Nanobody substitutions against a Devosia TIGR02301 family protein

Our target is a TIGR02301 family protein from an unclassified Devosia.

Its sequence is: MAALAVFGFATPVLAIDPPYQRQMERLSEVMGSLYYLAPLCKIGSEDWRLQMSELIELDEPDDDRRQRLAGAFNNGVTAYSRTHKQCTASSREAHSRLTVEAERIARDIHTRYAE

The starting nanobody, numbered sequentially along its chain, is: QVQLVESGGGLVQAGGSLRLSCAASGSISNVLEAGWYRQAPGKQRELVAAILSVGITKYADSVKGRFTLSRDNAKNTVYLQMNSLKPEDTAVYYCNVLDGREYWGQGTQVTVSS

This is the structural model for those sequences.
């Protein structure tokens, strides 16, 4: 009965992250921080909630990757909501620095991984 | 696939109260934002109230002080307590959840009679 013994090990298909997953997670985290800080300081040309949704639509991640990106966004909100209860000079500086970082990460992802 | 089911709508006299519920079916583990939008006939859909994962809430100016949003994460449910209702609050109320994807409910009618 060689057929029964030949049905060898079936490996599960491994879900492999795209090479940009960690950059996407940091970008999501930064967007979450900006989502909190922008209204706190009344700085407002970007809808960071919408930007996050557009990122997800373009990336079309599986559920595991999506949940990790969502978690990163929430961590970004938490990182600033605990210590920035009202807008200060530090809050404005953080918003400016994070905006530059978001633009850099988005550009890096596009340059390295887009056709 | 996640689906949102709204309940609690109906007809109520001005000055009255309603409590809307939105229960999510399916697996949602990291909700970024959840809340309610409304659309009156002939008008664009507008934000009513939203709550972030950390408990921060946002309200439309027209409902501030009258509506209270809350969330029960264990039940995957968001509630909107609507007090001091006005005829202007008449609309279809849609539940909205963001977990990286955006989900919308089918809507529940709220009608406030004068």

Every structure and binding effect here comes from a prediction, not an experiment.

We begin by changing the binder's Asn30 to Arg, Leu52 to Ile, Ile56 to Tyr and Lys58 to Arg. The starting design has no reliable placement, so the old contacts are unknown. Predicted binding is stronger, and this mutant becomes the baseline we build on. Ile52 and Tyr56 rest against target Tyr35 and Val77, with Tyr56 also reaching Tyr36. Arg58 hydrogen-bonds to target Tyr35, and Arg30 makes a backbone hydrogen bond with target Arg66. Covering the aromatic patch probably helps, though no single substitution can take the credit.

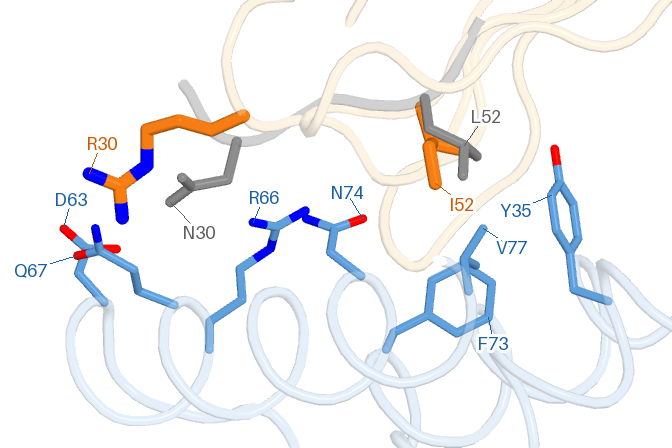
Asn30 to Arg and Leu52 to Ile, with old side chains gray, new ones orange, and target residues including Tyr35, Arg66 and Val77 blue. Each close-up shows one of several predicted models, with close polar atoms joined by dashes; the text follows the consensus of the predictions, so the two can differ.

Next come Leu32 to Met, Ile52 to Glu, Ser53 to Thr and Arg101 to Pro. On the target, Leu32 touches Met52, Ser53 and Phe73, and Ile52 covers Tyr35 and Val77. The binder's own Ser53 hydrogen-bonds to target Asn74, while Arg101 forms a salt bridge with target Glu57. This mutant comes out far behind in the prediction. It has no dependable placement, perhaps because glutamate brings charge into a nonpolar patch and proline cannot keep the salt bridge.

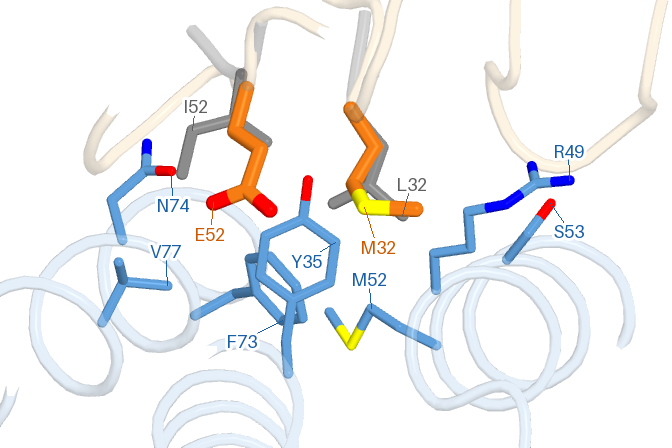
Leu32 to Met and Ile52 to Glu, beside target Tyr35, Met52 and Phe73.

Now take binder Ser53 to Tyr, Tyr56 to Arg and Gly100 to Ser. The old residues meet target Asn74, the tyrosine pair and, through a backbone hydrogen bond, target Ser53, respectively. The modelled interaction gets much weaker. Crowding near Asn74 or losing the ring at 56 could explain it.

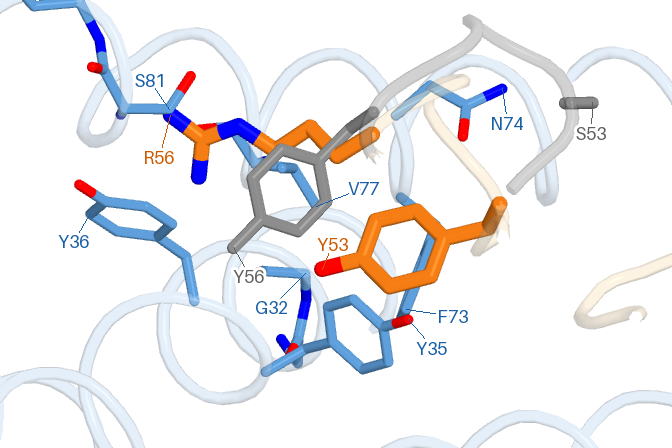
Tyr56 to Arg and Ser53 to Tyr, with target Tyr35, Tyr36 and Asn74.

Another mutant combines Arg30 to Ile, Leu32 to Gln, Arg58 to Gly and Arg101 to Glu. Their target partners include Arg66, Phe73, Tyr35 and Glu57, in that order. Predicted binding is far weaker. Plausibly, nonpolar packing suffers while the new glutamate repels Glu57.

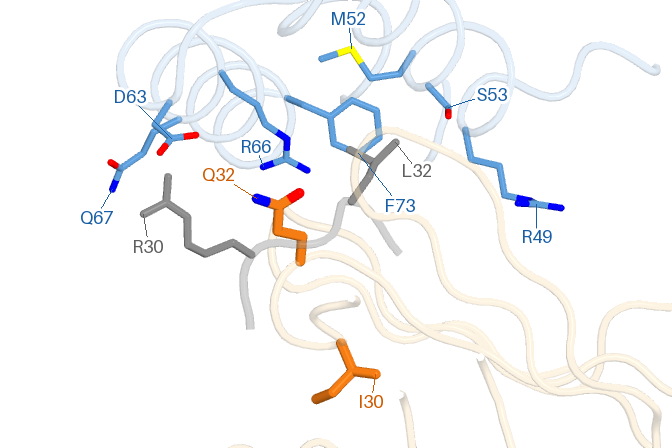
Leu32 to Gln and Arg30 to Ile, near target Met52, Arg66 and Phe73.

What about Arg58 to Thr alone? The arginine lies against target Tyr35 and hydrogen-bonds to it, but also sits near the positive charge of target Arg49. The mutant is expected to be a much weaker binder. In this baseline, reaching Tyr35 apparently matters more than relieving that repulsion.

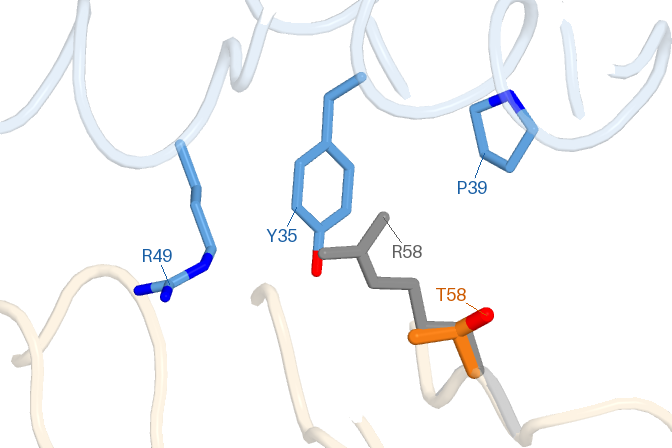
Arg58 to Thr, with target Tyr35, Pro39 and Arg49.

We turn to Ile52 to Leu, Ser53 to Pro and Tyr56 to Arg, all in CDR2, the binder loop facing target Tyr35, Asn74 and Val77. The prediction puts this mutant well behind. Proline removes a hydroxyl and constrains the backbone, which may compound the loss of the aromatic ring.

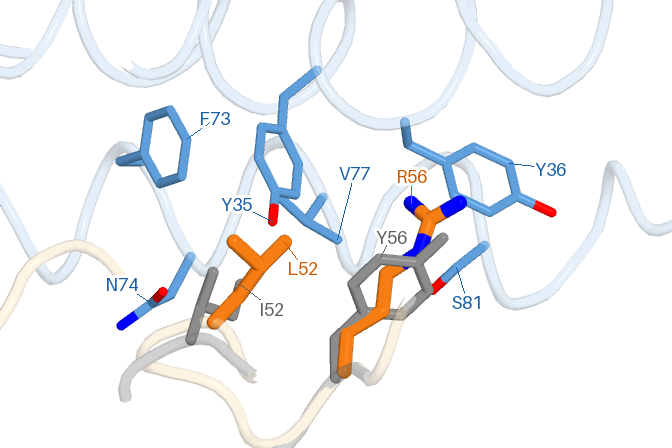
Tyr56 to Arg and Ile52 to Leu, beside target Tyr35, Tyr36 and Val77.

Consider Leu32 to Arg, Tyr56 to Trp and Asp99 to Trp. Leu32 sits against target Met52 and Phe73, Tyr56 covers the target tyrosines, and Asp99 forms a salt bridge with target Arg66. Modelled binding weakens sharply. Likely costs include a charge among greasy side chains and a broken ion pair.

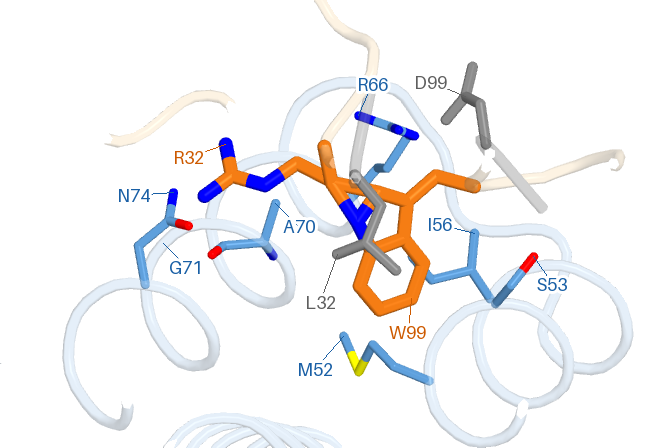
Leu32 to Arg and Asp99 to Trp, near target Met52, Ile56 and Arg66.

The next substitution is Glu102 to Asp, at a residue that pairs with target Arg49. Predicted binding is much weaker, with no trustworthy placement. Aspartate keeps the charge but is one carbon shorter, suggesting that this salt bridge depends on reach.

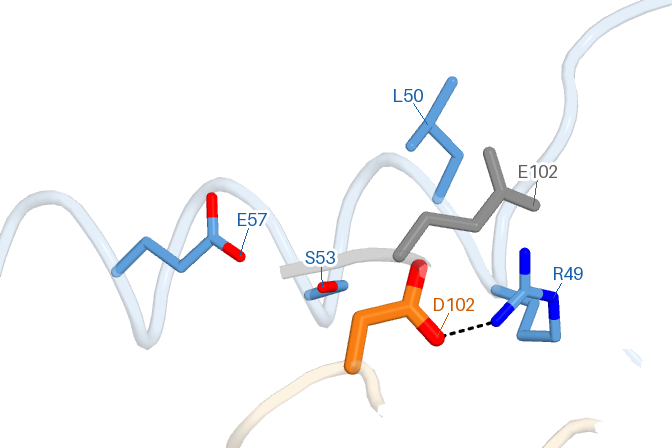
Glu102 to Asp, with target Arg49, Leu50 and Ser53.

Now we change Val54 to Ala, Tyr56 to Gly, Arg58 to Ser and Asp99 to Leu. On the target, Val54 touches Asn74, the middle two share Tyr35, and Asp99 pairs with Arg66. This mutant falls far behind in the prediction. Three smaller side chains probably leave CDR2 little to pack with, and leucine cannot form a salt bridge.

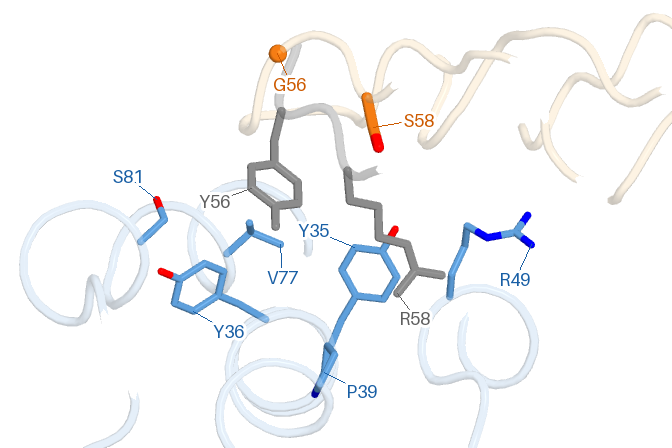
Tyr56 to Gly and Arg58 to Ser, beside target Tyr35, Tyr36 and Arg49.

Then come Arg30 to Lys, Arg58 to Ser, Leu98 to Ile and Gly100 to Tyr. The arginines contact target Arg66 and Tyr35, Leu98 lies on target Arg49, Leu50 and Ser53, and Gly100 bonds to that same serine. We get a much weaker modelled interaction. Shortening Arg58 is a reasonable suspect, given the threonine result, but the others may contribute.

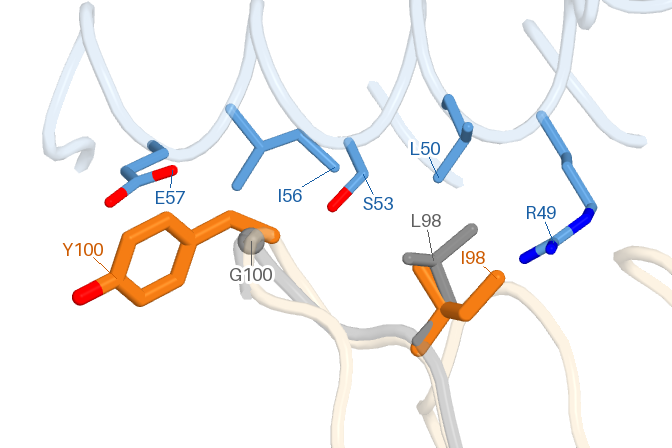
Gly100 to Tyr and Leu98 to Ile, near target Leu50, Ser53 and Glu57.

Our next mutant carries Ile52 to Leu, Tyr56 to Ile, Asp99 to Leu and Gly100 to Arg. The first two positions cover target Tyr35 and Val77, and the others engage target Arg66 and Ser53. It is expected to bind far more weakly. Reverting two CDR2 residues may undo their packing just as the Arg66 salt bridge is removed.

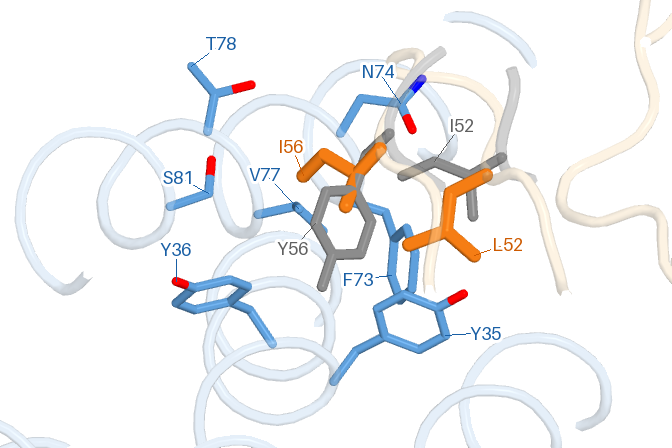
Tyr56 to Ile and Ile52 to Leu, with target Tyr35, Tyr36 and Val77.

Take Glu33 to Asp, Ser53 to Trp, Tyr56 to Trp and Arg101 to Pro. Binder Glu33 links target Tyr35 and Arg49, while the others meet target Asn74, the tyrosines and Glu57. Predicted binding is greatly weakened. The shorter acid may miss its partners, and two tryptophans may overcrowd CDR2.

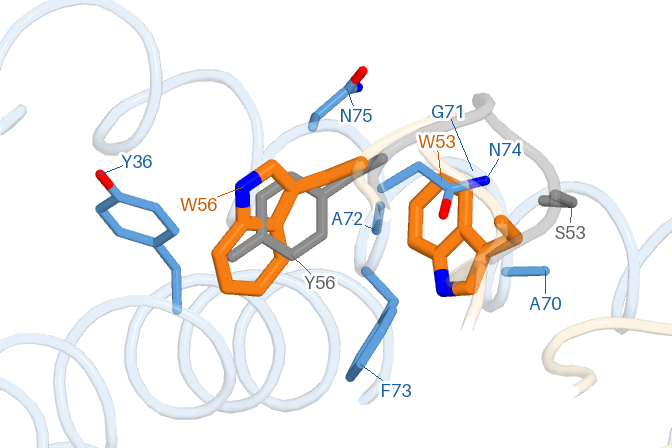
Ser53 to Trp and Tyr56 to Trp, beside target Tyr36, Phe73 and Asn74.

Here we have binder Ser53 to Thr, Tyr56 to Phe and Glu102 to Gly, at positions contacting target Asn74, the tyrosines and Arg49. The mutant comes out behind in the prediction. The first two substitutions are conservative, so suspicion falls on losing the acid at 102, though nothing here explains why the setback is milder than with aspartate.

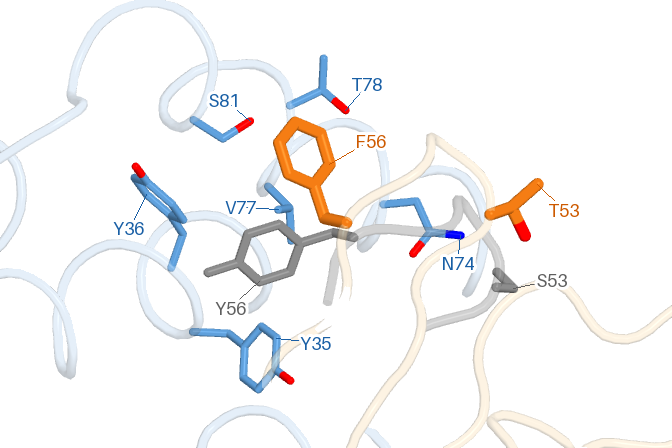
Tyr56 to Phe and Ser53 to Thr, near target Tyr35, Tyr36 and Asn74.

Next are Leu32 to Phe, Arg58 to Asp, Asp99 to Leu and Gly100 to Arg. Their respective target partners include Phe73, Tyr35, Arg66 and Ser53. The modelled interaction gets far weaker. Extra bulk at 32 and lost bonds to Tyr35 and Arg66 are all possible causes.

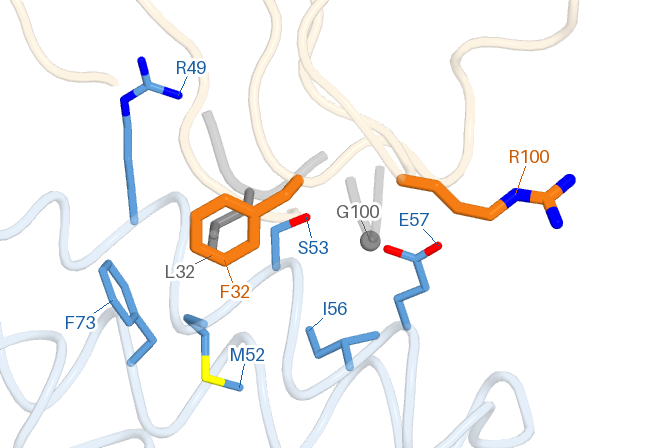
Leu32 to Phe and Gly100 to Arg, with target Met52, Glu57 and Phe73.

Now consider Val54 to Ser, Arg58 to Asn and Gly100 to Arg, where the old residues touch target Asn74, Tyr35 and Ser53. Predicted binding is much stronger, and all three substitutions enter the baseline. Ser54 still meets Asn74, while Asn58 only grazes Tyr35. Arg100 keeps the backbone bond and lays its long side chain against target Ile56 and Glu57. Elsewhere, binder Asp99 gains a backbone hydrogen bond to target Ser53, and binder Tyr37 loses its packing against target Arg49.

The broader contact around 100 may outweigh the loss at 58, although Ser54 could also contribute. Notice that both earlier mutants with Arg100 also replaced Asp99, among other changes, which may have masked a useful substitution.

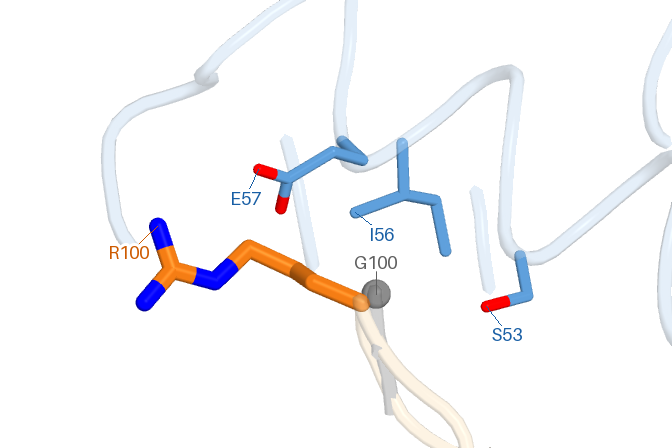
Gly100 to Arg, beside target Ser53, Ile56 and Glu57.

From this baseline we try Arg30 to Ile, Ile52 to Trp and Tyr56 to Val. Arg30 has its backbone bond with target Arg66, Ile52 nestles among target Tyr35, Phe73 and Val77, and Tyr56 covers the tyrosine pair. The prediction leaves this mutant far behind. Tryptophan may be too large for its niche, and valine too small to replace a ring.

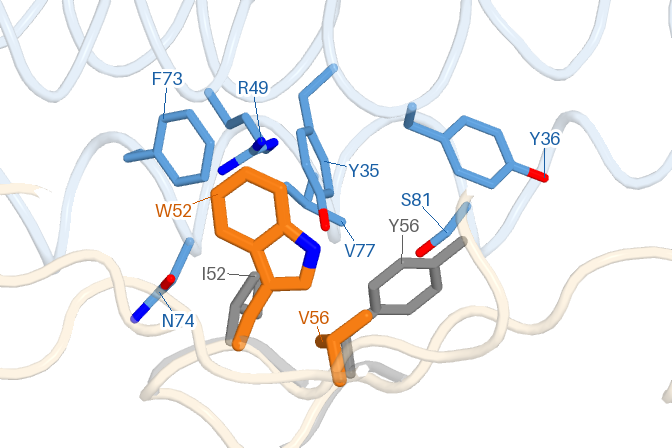
Ile52 to Trp and Tyr56 to Val, near target Tyr35, Phe73 and Val77.

Now take Asn58 to Arg alone, where the asparagine just brushes target Tyr35. The modelled interaction gets stronger, and the substitution is kept. Arg58 recovers its hydrogen bond and packing with Tyr35, and binder Leu32 gains contact with target Arg49. This suggests that the previous gain came despite the asparagine.

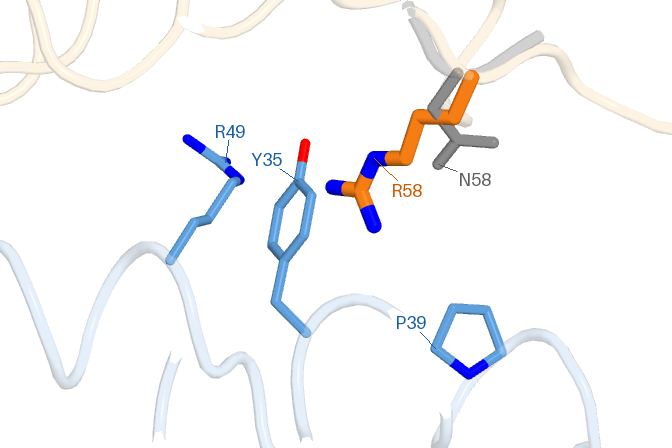
Asn58 to Arg, with target Tyr35, Pro39 and Arg49.

That mutant is the best overall, with a confidently modelled interface and much stronger predicted binding than the start. It carries Arg30, Ile52, Ser54, Tyr56, Arg58 and Arg100.

Its sequence is: QVQLVESGGGLVQAGGSLRLSCAASGSISRVLEAGWYRQAPGKQRELVAAIISSGYTRYADSVKGRFTLSRDNAKNTVYLQMNSLKPEDTAVYYCNVLDRREYWGQGTQVTVSS

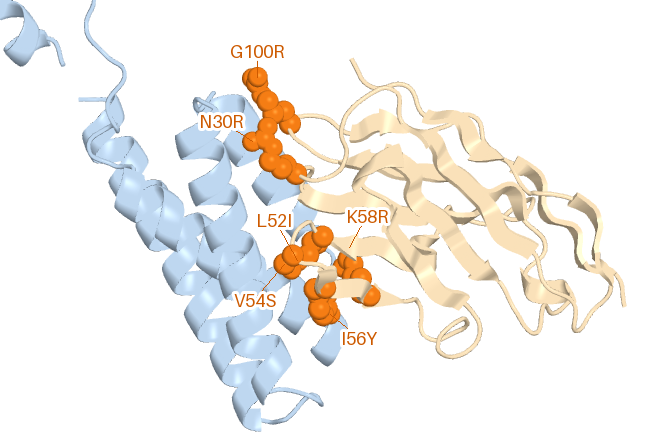
The final complex, with the target pale blue, the binder pale orange, and side chains that differ from the start as orange spheres.

So what does this target want? Around its Tyr35, Tyr36 and Val77, the predictions favor a binder with a medium nonpolar side chain at 52, tyrosine at 56 and arginine at 58. They favor small residues at binder 53 and 54 beside target Asn74, and leucines at 32 and 98 against the target's helices. The preferred charges are complementary: binder Glu33 and Glu102 pair with target Arg49, Asp99 with target Arg66, and Arg100, in the final model, with target Glu57.

Only the preferences at 58 and 102 rest on single substitutions, and both point to the value of reach, so the predictions argue most clearly against shortening those side chains. More tentatively, they discourage charge at 32 or 52, bulky rings at 52 or 53, and giving up Tyr56 or Asp99.